The binder covers a largely hydrophobic surface on a VOC family protein, made up of a helix, several strands and their loops, and the target's C-terminal tail.

Target sequence: MTECTTGSLMQIAYVVEDIDLAVKHWAEKLGVAPFFVTRHAKYSKLTYQGEQAYCDISLAFAYSGDYQIELVQQHNDMPSVFRDFVERNGFGMHHVGILAEDLEEEILKLAARGVDPVQHCISELGVEAIFFNCDLHPGGMLELIQATPVLSAAFSYMKDAAKNWDCTSPYLIEY

Starting binder, a 75-residue minibinder: KRFKSSKISENLEDLREYIREVYEDLDDNDPSDLKEDLEDVIKFMDSADDDSDDSDEEELELEDKLMRFIIKYLV

Backbone model:
């Protein structure tokens, strides 16, 4: 009845030491821009291993064709999936992301396959995502993001911004 | 599902309605950064309504403001 697959990979994400330098590097060296940056994100729900979490995270998003590149900086030493990765591997490629049409359904499908949630976040606007331990490489994770019409519009907007970026316009955008 | 790639004004009207609904649902005493940002965005939308007709430039500026707001709240 339901599909066996969770969906198509659409995001590749890195944990970085300095989000501003990383954004600059991606723009200047790789031609990936513009990045939309959120500093010190605020959450209505943030849990790590089932307990309230206090990790202080800044995020940056840009598109390279159909793929979303996410850069993550954690500013404090509080427990998180990002801190775990850095302690084991240093900075680098942390997770792949999938836009899920029904996050609750996908949680159940992953649980049946022995893939358990580790970190759960909901922004103050209600954007919801869950990180799962996938063990494809040391510390590598899968992120599922709850699809909504507003989120899809924002992603399309960022994708269009990448198509129109002319190498001379700003590569870092904030609200 | 809304088709958003070919018609800015249709997507923009849906986004404006969404943002007003989010603001109307907030507790009046909500101390969050979201409430502050929503008040800023709504002020901008009200200003655009006063002057907005068929100007593509005004619609693009409004779309940019609304999208940057939404994007700030990604995870």

Every structure and binding outcome here is computed, and none is measured. Each design is compared with the parent sequence, the best so far, and its substitutions are kept only if it is predicted to bind better.

## Design 1

Is the variant with E63R and M67V predicted to be the better binder?

Result: No, it is predicted to be worse. In the binder's third helix, Glu63 rests against target Tyr157, whereas arginine only grazes Ala153. Val67 keeps methionine's contacts with target Ala153 and Tyr157 but loses Ala154. The binder also shifts, so the cost may extend beyond these positions.

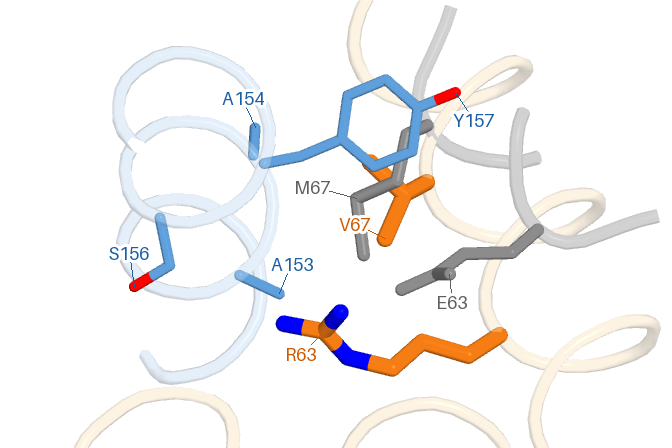
E63R and M67V near target Ala153, Ala154 and Tyr157, with old side chains gray, new ones orange and target residues blue. Each close-up shows one of several predicted models, with close polar atoms joined by dashes; only those that persist from model to model count as bonds in the text.

## Design 2

Imagine adding only K1S and D46R. How would affinity compare?

Result: Predicted affinity is roughly unchanged. Neither the binder's N-terminus nor position 46 in its second helix holds the target, before or after. The binder moves, trading contacts with no clear net effect.

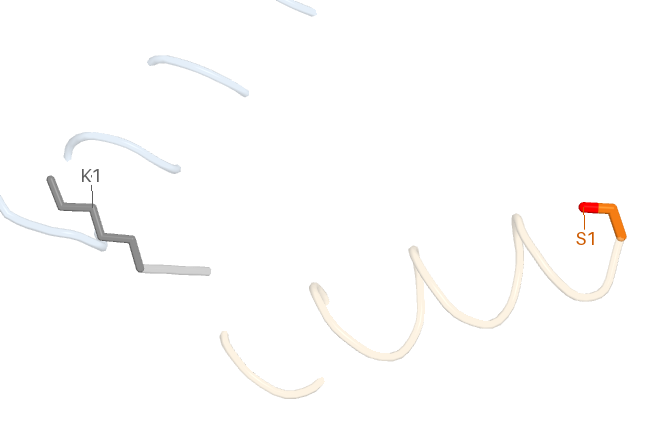
K1S, with the old binder laid onto the new pose and no target residue close enough to draw.

## Design 3

Could E63Y and V75P strengthen binding?

Result: Yes, binding is predicted to improve. Tyr63 lies against target Tyr157 as glutamate did, but an aromatic ring may suit that neighbour better. At the binder's tip, Pro75 keeps valine's contacts with target Ser123, Val127 and Ala129 while losing Tyr43 and Cys121. Neither substitution is tested alone, and both enter the parent sequence.

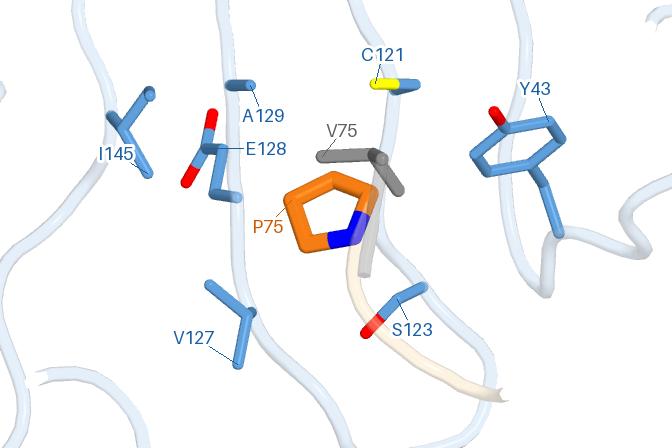
V75P among target Tyr43, Cys121, Ser123, Val127 and Ala129.

## Design 4

How do I71E and Y73F affect the bound state?

Result: The modelled complex is greatly destabilised. Binder Ile71, in the third helix, sits among target Phe36, Tyr157 and Met158. Glutamate leaves for Thr38 and Tyr175, plausibly because that greasy pocket disfavours charge. Phe73 lacks tyrosine's hydroxyl and exchanges target Glu124 for Val127 and Val150 as the binder shifts.

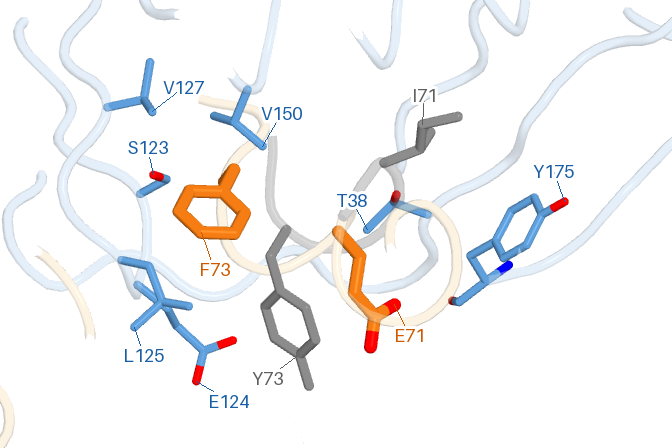
I71E and Y73F with target Thr38, Glu124, Leu125, Val150 and Tyr175.

## Design 5

Are Y18F and R68L together affinity-enhancing, affinity-reducing or neutral?

Result: They are predicted to be neutral. Phe18, in the binder's first helix, keeps target Val150 and adds Leu125. Leu68, in the third, keeps target Ile173 and adds Phe36. The extra hydrophobic contact brings no evident gain.

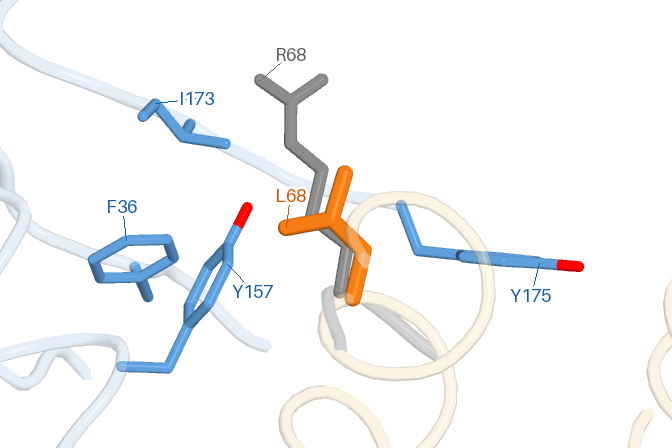
R68L beside target Phe36, Tyr157, Ile173 and Tyr175.

## Design 6

Would I regret ordering V22I with P75A?

Result: Not really; predicted binding is unchanged. The larger Ile22, in the binder's first helix, settles against target Leu125, which valine only brushes. Ala75 leaves proline's site for target Thr38 and Phe61, while neighbouring binder residues gain backbone hydrogen bonds. The tip seems able to sit in more than one way.

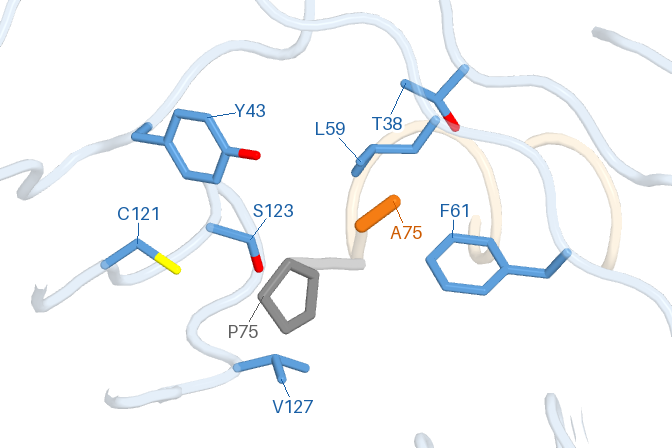
P75A with target Thr38, Phe61, Ser123 and Val127.

## Design 7

Is the variant with L34Y and F69D predicted to bind better?

Result: No, it is predicted to be far worse. In the parent sequence, Leu34 of the second helix touches target Glu124, and Phe69 of the third touches Tyr175. The variant cannot be placed reliably, so its contacts are unknown. Added bulk at 34 or a charge replacing the ring at 69 could disturb the interface or the fold.

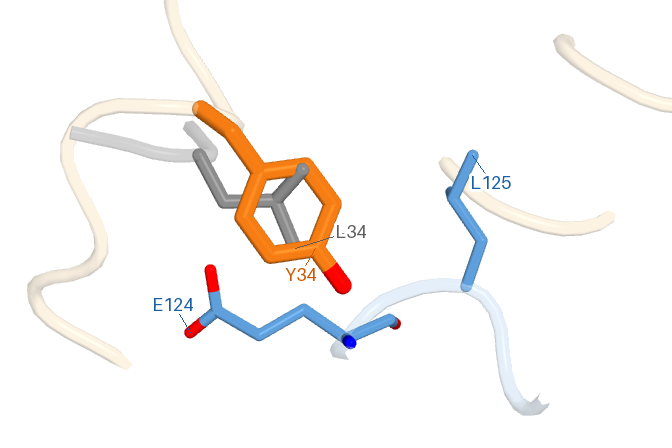
L34Y near target Glu124 and Leu125, with the variant laid onto the earlier design's pose.

## Design 8

Suppose the only differences are D14I and M67S. What happens to affinity?

Result: Predicted affinity is higher. Binder Asp14 has no lasting target contact, while isoleucine reaches the nonpolar Pro149 and Val150. Ser67 keeps target Tyr157 but gives up methionine's Ala153 and Ala154. Binder Asn11 and Leu15 now reach Ala153, and Asn11 hydrogen-bonds to target Ser156. The smaller serine may make room for the first helix, though the credit belongs to the pair. Both join the parent sequence.

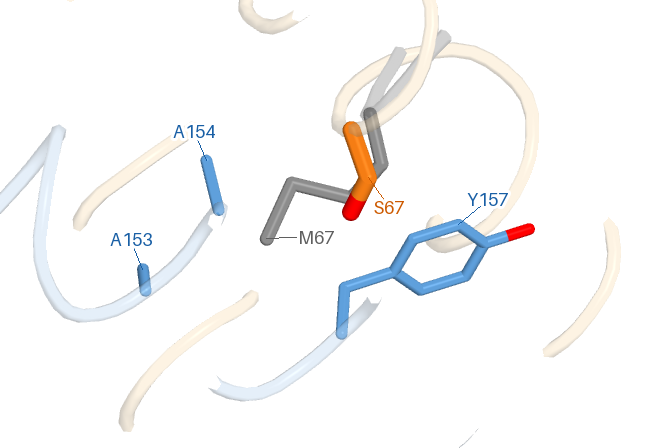
M67S beside target Ala153, Ala154 and Tyr157.

## Design 9

Could I19A and R68L boost binding?

Result: No, binding is expected to stay level. Position 19, in the binder's first helix, is off the interface in both forms. Leu68 keeps target Phe36 and swaps Ile173 for Tyr175. It loses arginine's hydrogen bond to Tyr157, which therefore looks dispensable.

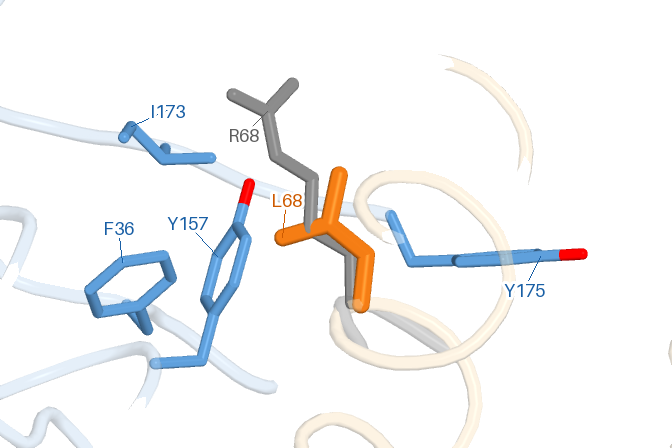
R68L with target Phe36, Tyr157, Ile173 and Tyr175.

## Design 10

What do D40Q and P75D do to the bound state?

Result: It is predicted to be destabilised. Gln40, in the binder's second helix, loses aspartate's hydrogen bond to target Tyr175. Asp75 trades proline's contacts with target Val127 and Ala129 for a hydrogen bond to Tyr43. It also lands near target Glu143, where like charges probably repel.

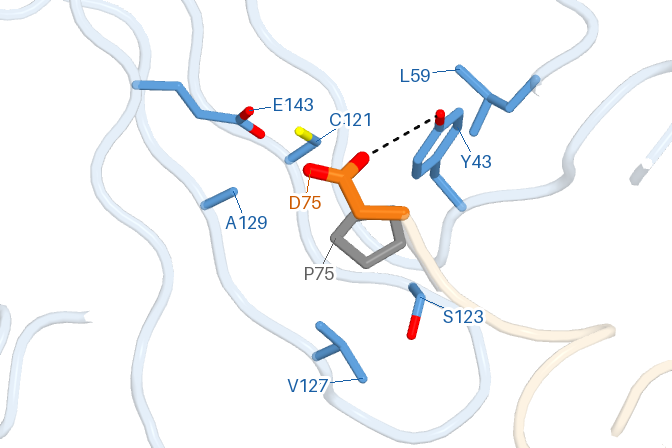
P75D near target Tyr43, Val127, Ala129 and Glu143.

## Design 11

Does R68L with I70V enhance affinity, reduce it or leave it alone?

Result: The prediction is neutral. Leu68 again lies against target Phe36 and Tyr175 without the bond to Tyr157. Nearby, Val70 preserves isoleucine's contact with target Val150, so a slightly smaller hydrophobic residue seems sufficient.

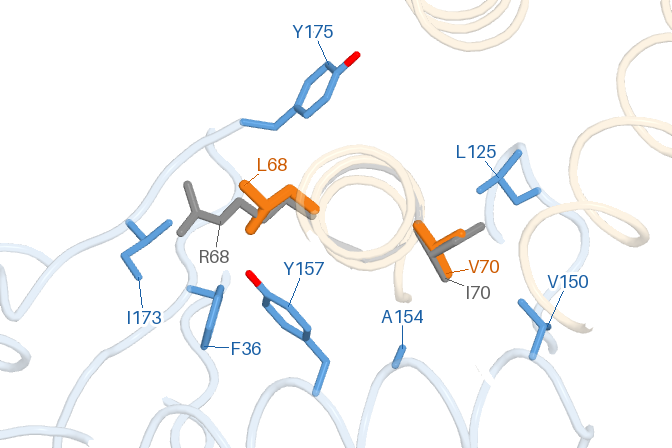
R68L and I70V with target Phe36, Val150, Tyr157 and Tyr175.

## Design 12

Would ordering D46R with R68L be a mistake?

Result: Not really; computed binding is about the same. Binder position 46 stays clear of the target with either charge. Leu68 keeps target Phe36 and Ile173, apparently doing as well as arginine without its hydrogen bond.

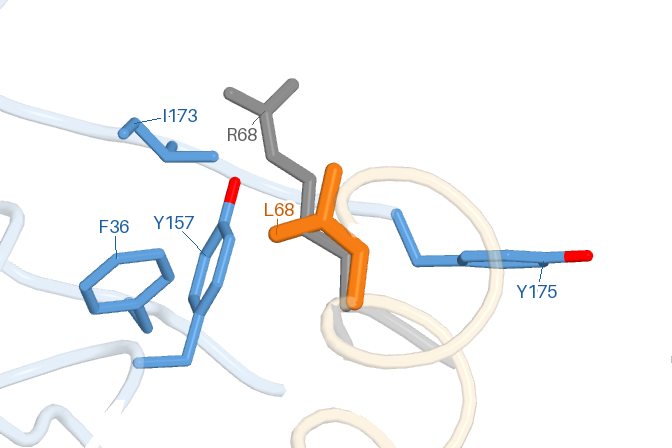
R68L next to target Phe36, Tyr157 and Ile173.

## Design 13

Do S67Y and Y73N make a better predicted binder?

Result: No, a far worse one. Tyr67 adds contacts with target Ala153 and Ala154, but binder Asn11 loses Ala153 and Ser156, and Ile14 loses Pro149. The ring may crowd out the first helix. Asn73 keeps the backbone hydrogen bond to target Ser123 and the contact with Leu125, but loses tyrosine's contact with Glu124.

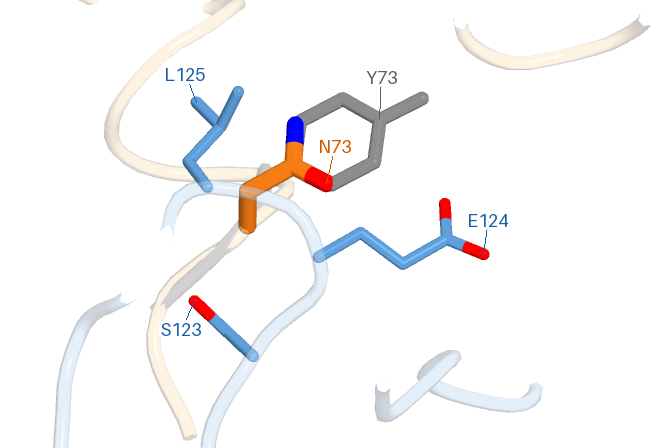
Y73N beside target Ser123, Glu124 and Leu125.

## Design 14

Picture the parent sequence with Y18D and K65Y. How does affinity compare?

Result: Predicted affinity is lower. Asp18 loses tyrosine's hydrogen bond to the backbone of target Leu125 and puts a charge against the nonpolar Val150. In the third helix, Tyr65 gives up lysine's contact with target Tyr175, and binder Asp37 and Asp40 release that residue too. Either substitution could be responsible.

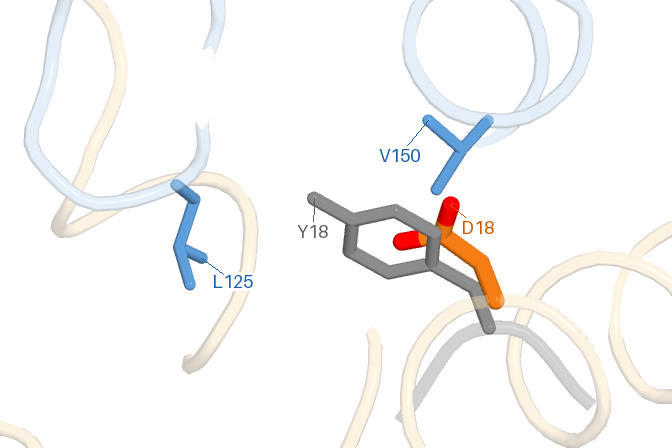
Y18D with target Leu125 and Val150.

## Design 15

Might N11D and D40G tighten binding?

Result: No, predicted binding stays level. Asp11 still touches target Ala153 but drops asparagine's hydrogen bond to Ser156, and Gly40 drops aspartate's bond to Tyr175. Neither bond appears essential, which points to Asp75 as the likelier cost in design 10.

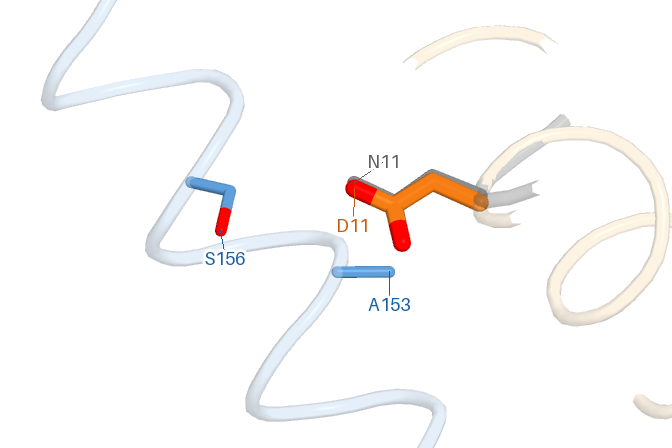
N11D near target Ala153 and Ser156.

## Design 16

How does the bound state respond to S67G and I71F?

Result: It is predicted to be strongly destabilised. Gly67 scarcely reaches target Tyr157, which serine touches. Phe71 keeps target Phe36 and Met158 and gains Ala154 and Phe155 but loses Tyr157, while binder Ile14 loses Val150. The ring may be too large for the site, and glycine may weaken the helix.

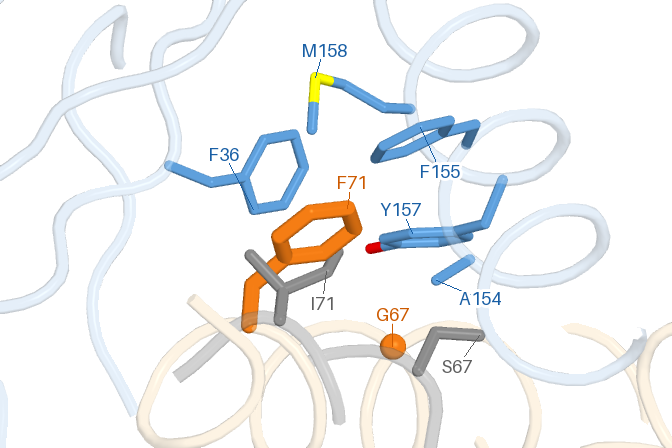
S67G and I71F among target Phe36, Ala154, Phe155, Tyr157 and Met158.

## Design 17

Would you class D64P with Y73Q as enhancing, reducing or neutral?

Result: Strongly affinity-reducing, by prediction. Pro64 loses aspartate's hydrogen bond to target Tyr157 and probably distorts the binder's third helix. Gln73 adds hydrogen bonds to target Ser123 and the backbone of Glu124 and Leu125. These evidently fail to offset the proline, the missing tyrosine ring, or both.

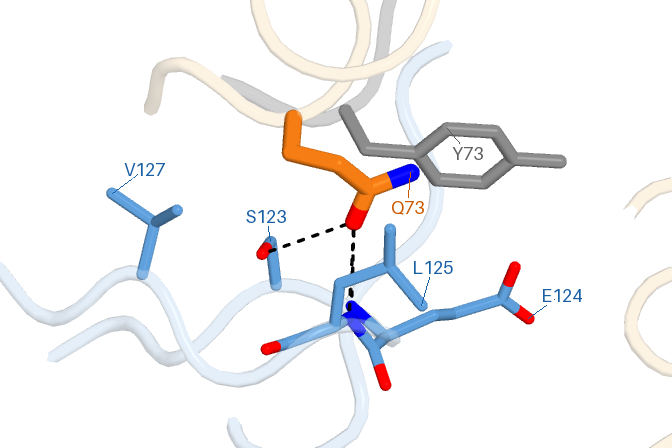
Y73Q with target Ser123, Glu124, Leu125 and Val127.

## Design 18

Is I71N with Y73K an order I would regret?

Result: Probably; predicted binding is far worse. Asn71 hydrogen-bonds to the backbone of target Ala154, but loses isoleucine's contact with Tyr157 and sets a polar group against Phe36 and Met158. Lys73 keeps tyrosine's contacts and adds a salt bridge to target Glu124. The new polar bonds seem a poor trade for hydrophobic packing.

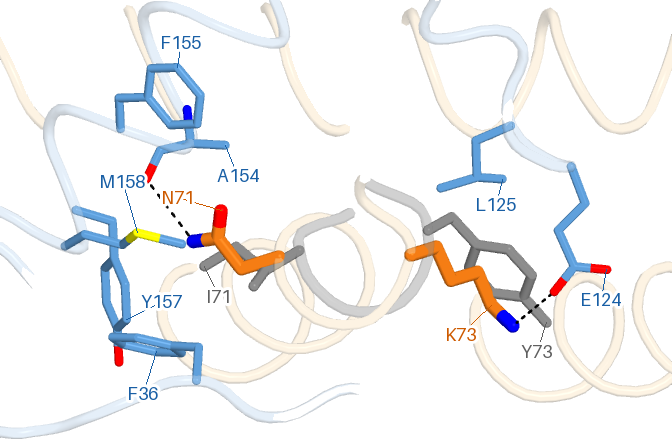
I71N and Y73K near target Phe36, Glu124, Leu125, Ala154 and Met158.

## What the target wants

The best sequence is design 8, which carries D14I, E63Y, M67S and V75P. It is predicted to bind far better than the starting binder, with a confidently modelled interface.

Final sequence: KRFKSSKISENLEILREYIREVYEDLDDNDPSDLKEDLEDVIKFMDSADDDSDDSDEEELELYDKLSRFIIKYLP

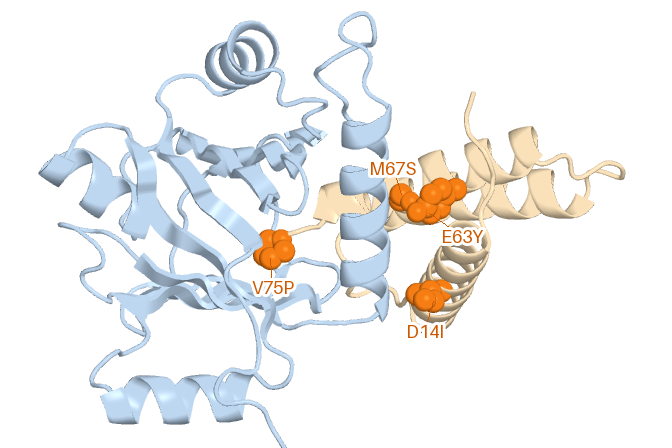
The final complex, with the target pale blue, the binder pale orange and side chains that differ from the start as orange spheres.

The predictions favor keeping binder Ile71 against target Phe36, Tyr157 and Met158, and Tyr73 against Glu124 and Leu125. Every design replacing either fares far worse, though always with a second substitution present. Binder Leu34 and Phe69, tested only together, also look worth keeping.

Along the target's helix, the favored arrangement is a hydrophobic residue at binder position 14, a small serine at 67 and tyrosine at 63. An aromatic residue at 18 and isoleucine or valine at 70 cover target Val150. Proline or alanine suits the binder's tip, and position 68 accepts arginine or leucine.

The predictions argue against charged or polar residues at binder position 71, extra bulk at 67 or 71, proline or glycine within the third helix, and an acidic side chain near target Glu143. Additional hydrogen bonds do not rescue designs that give up well-fitted hydrophobic side chains.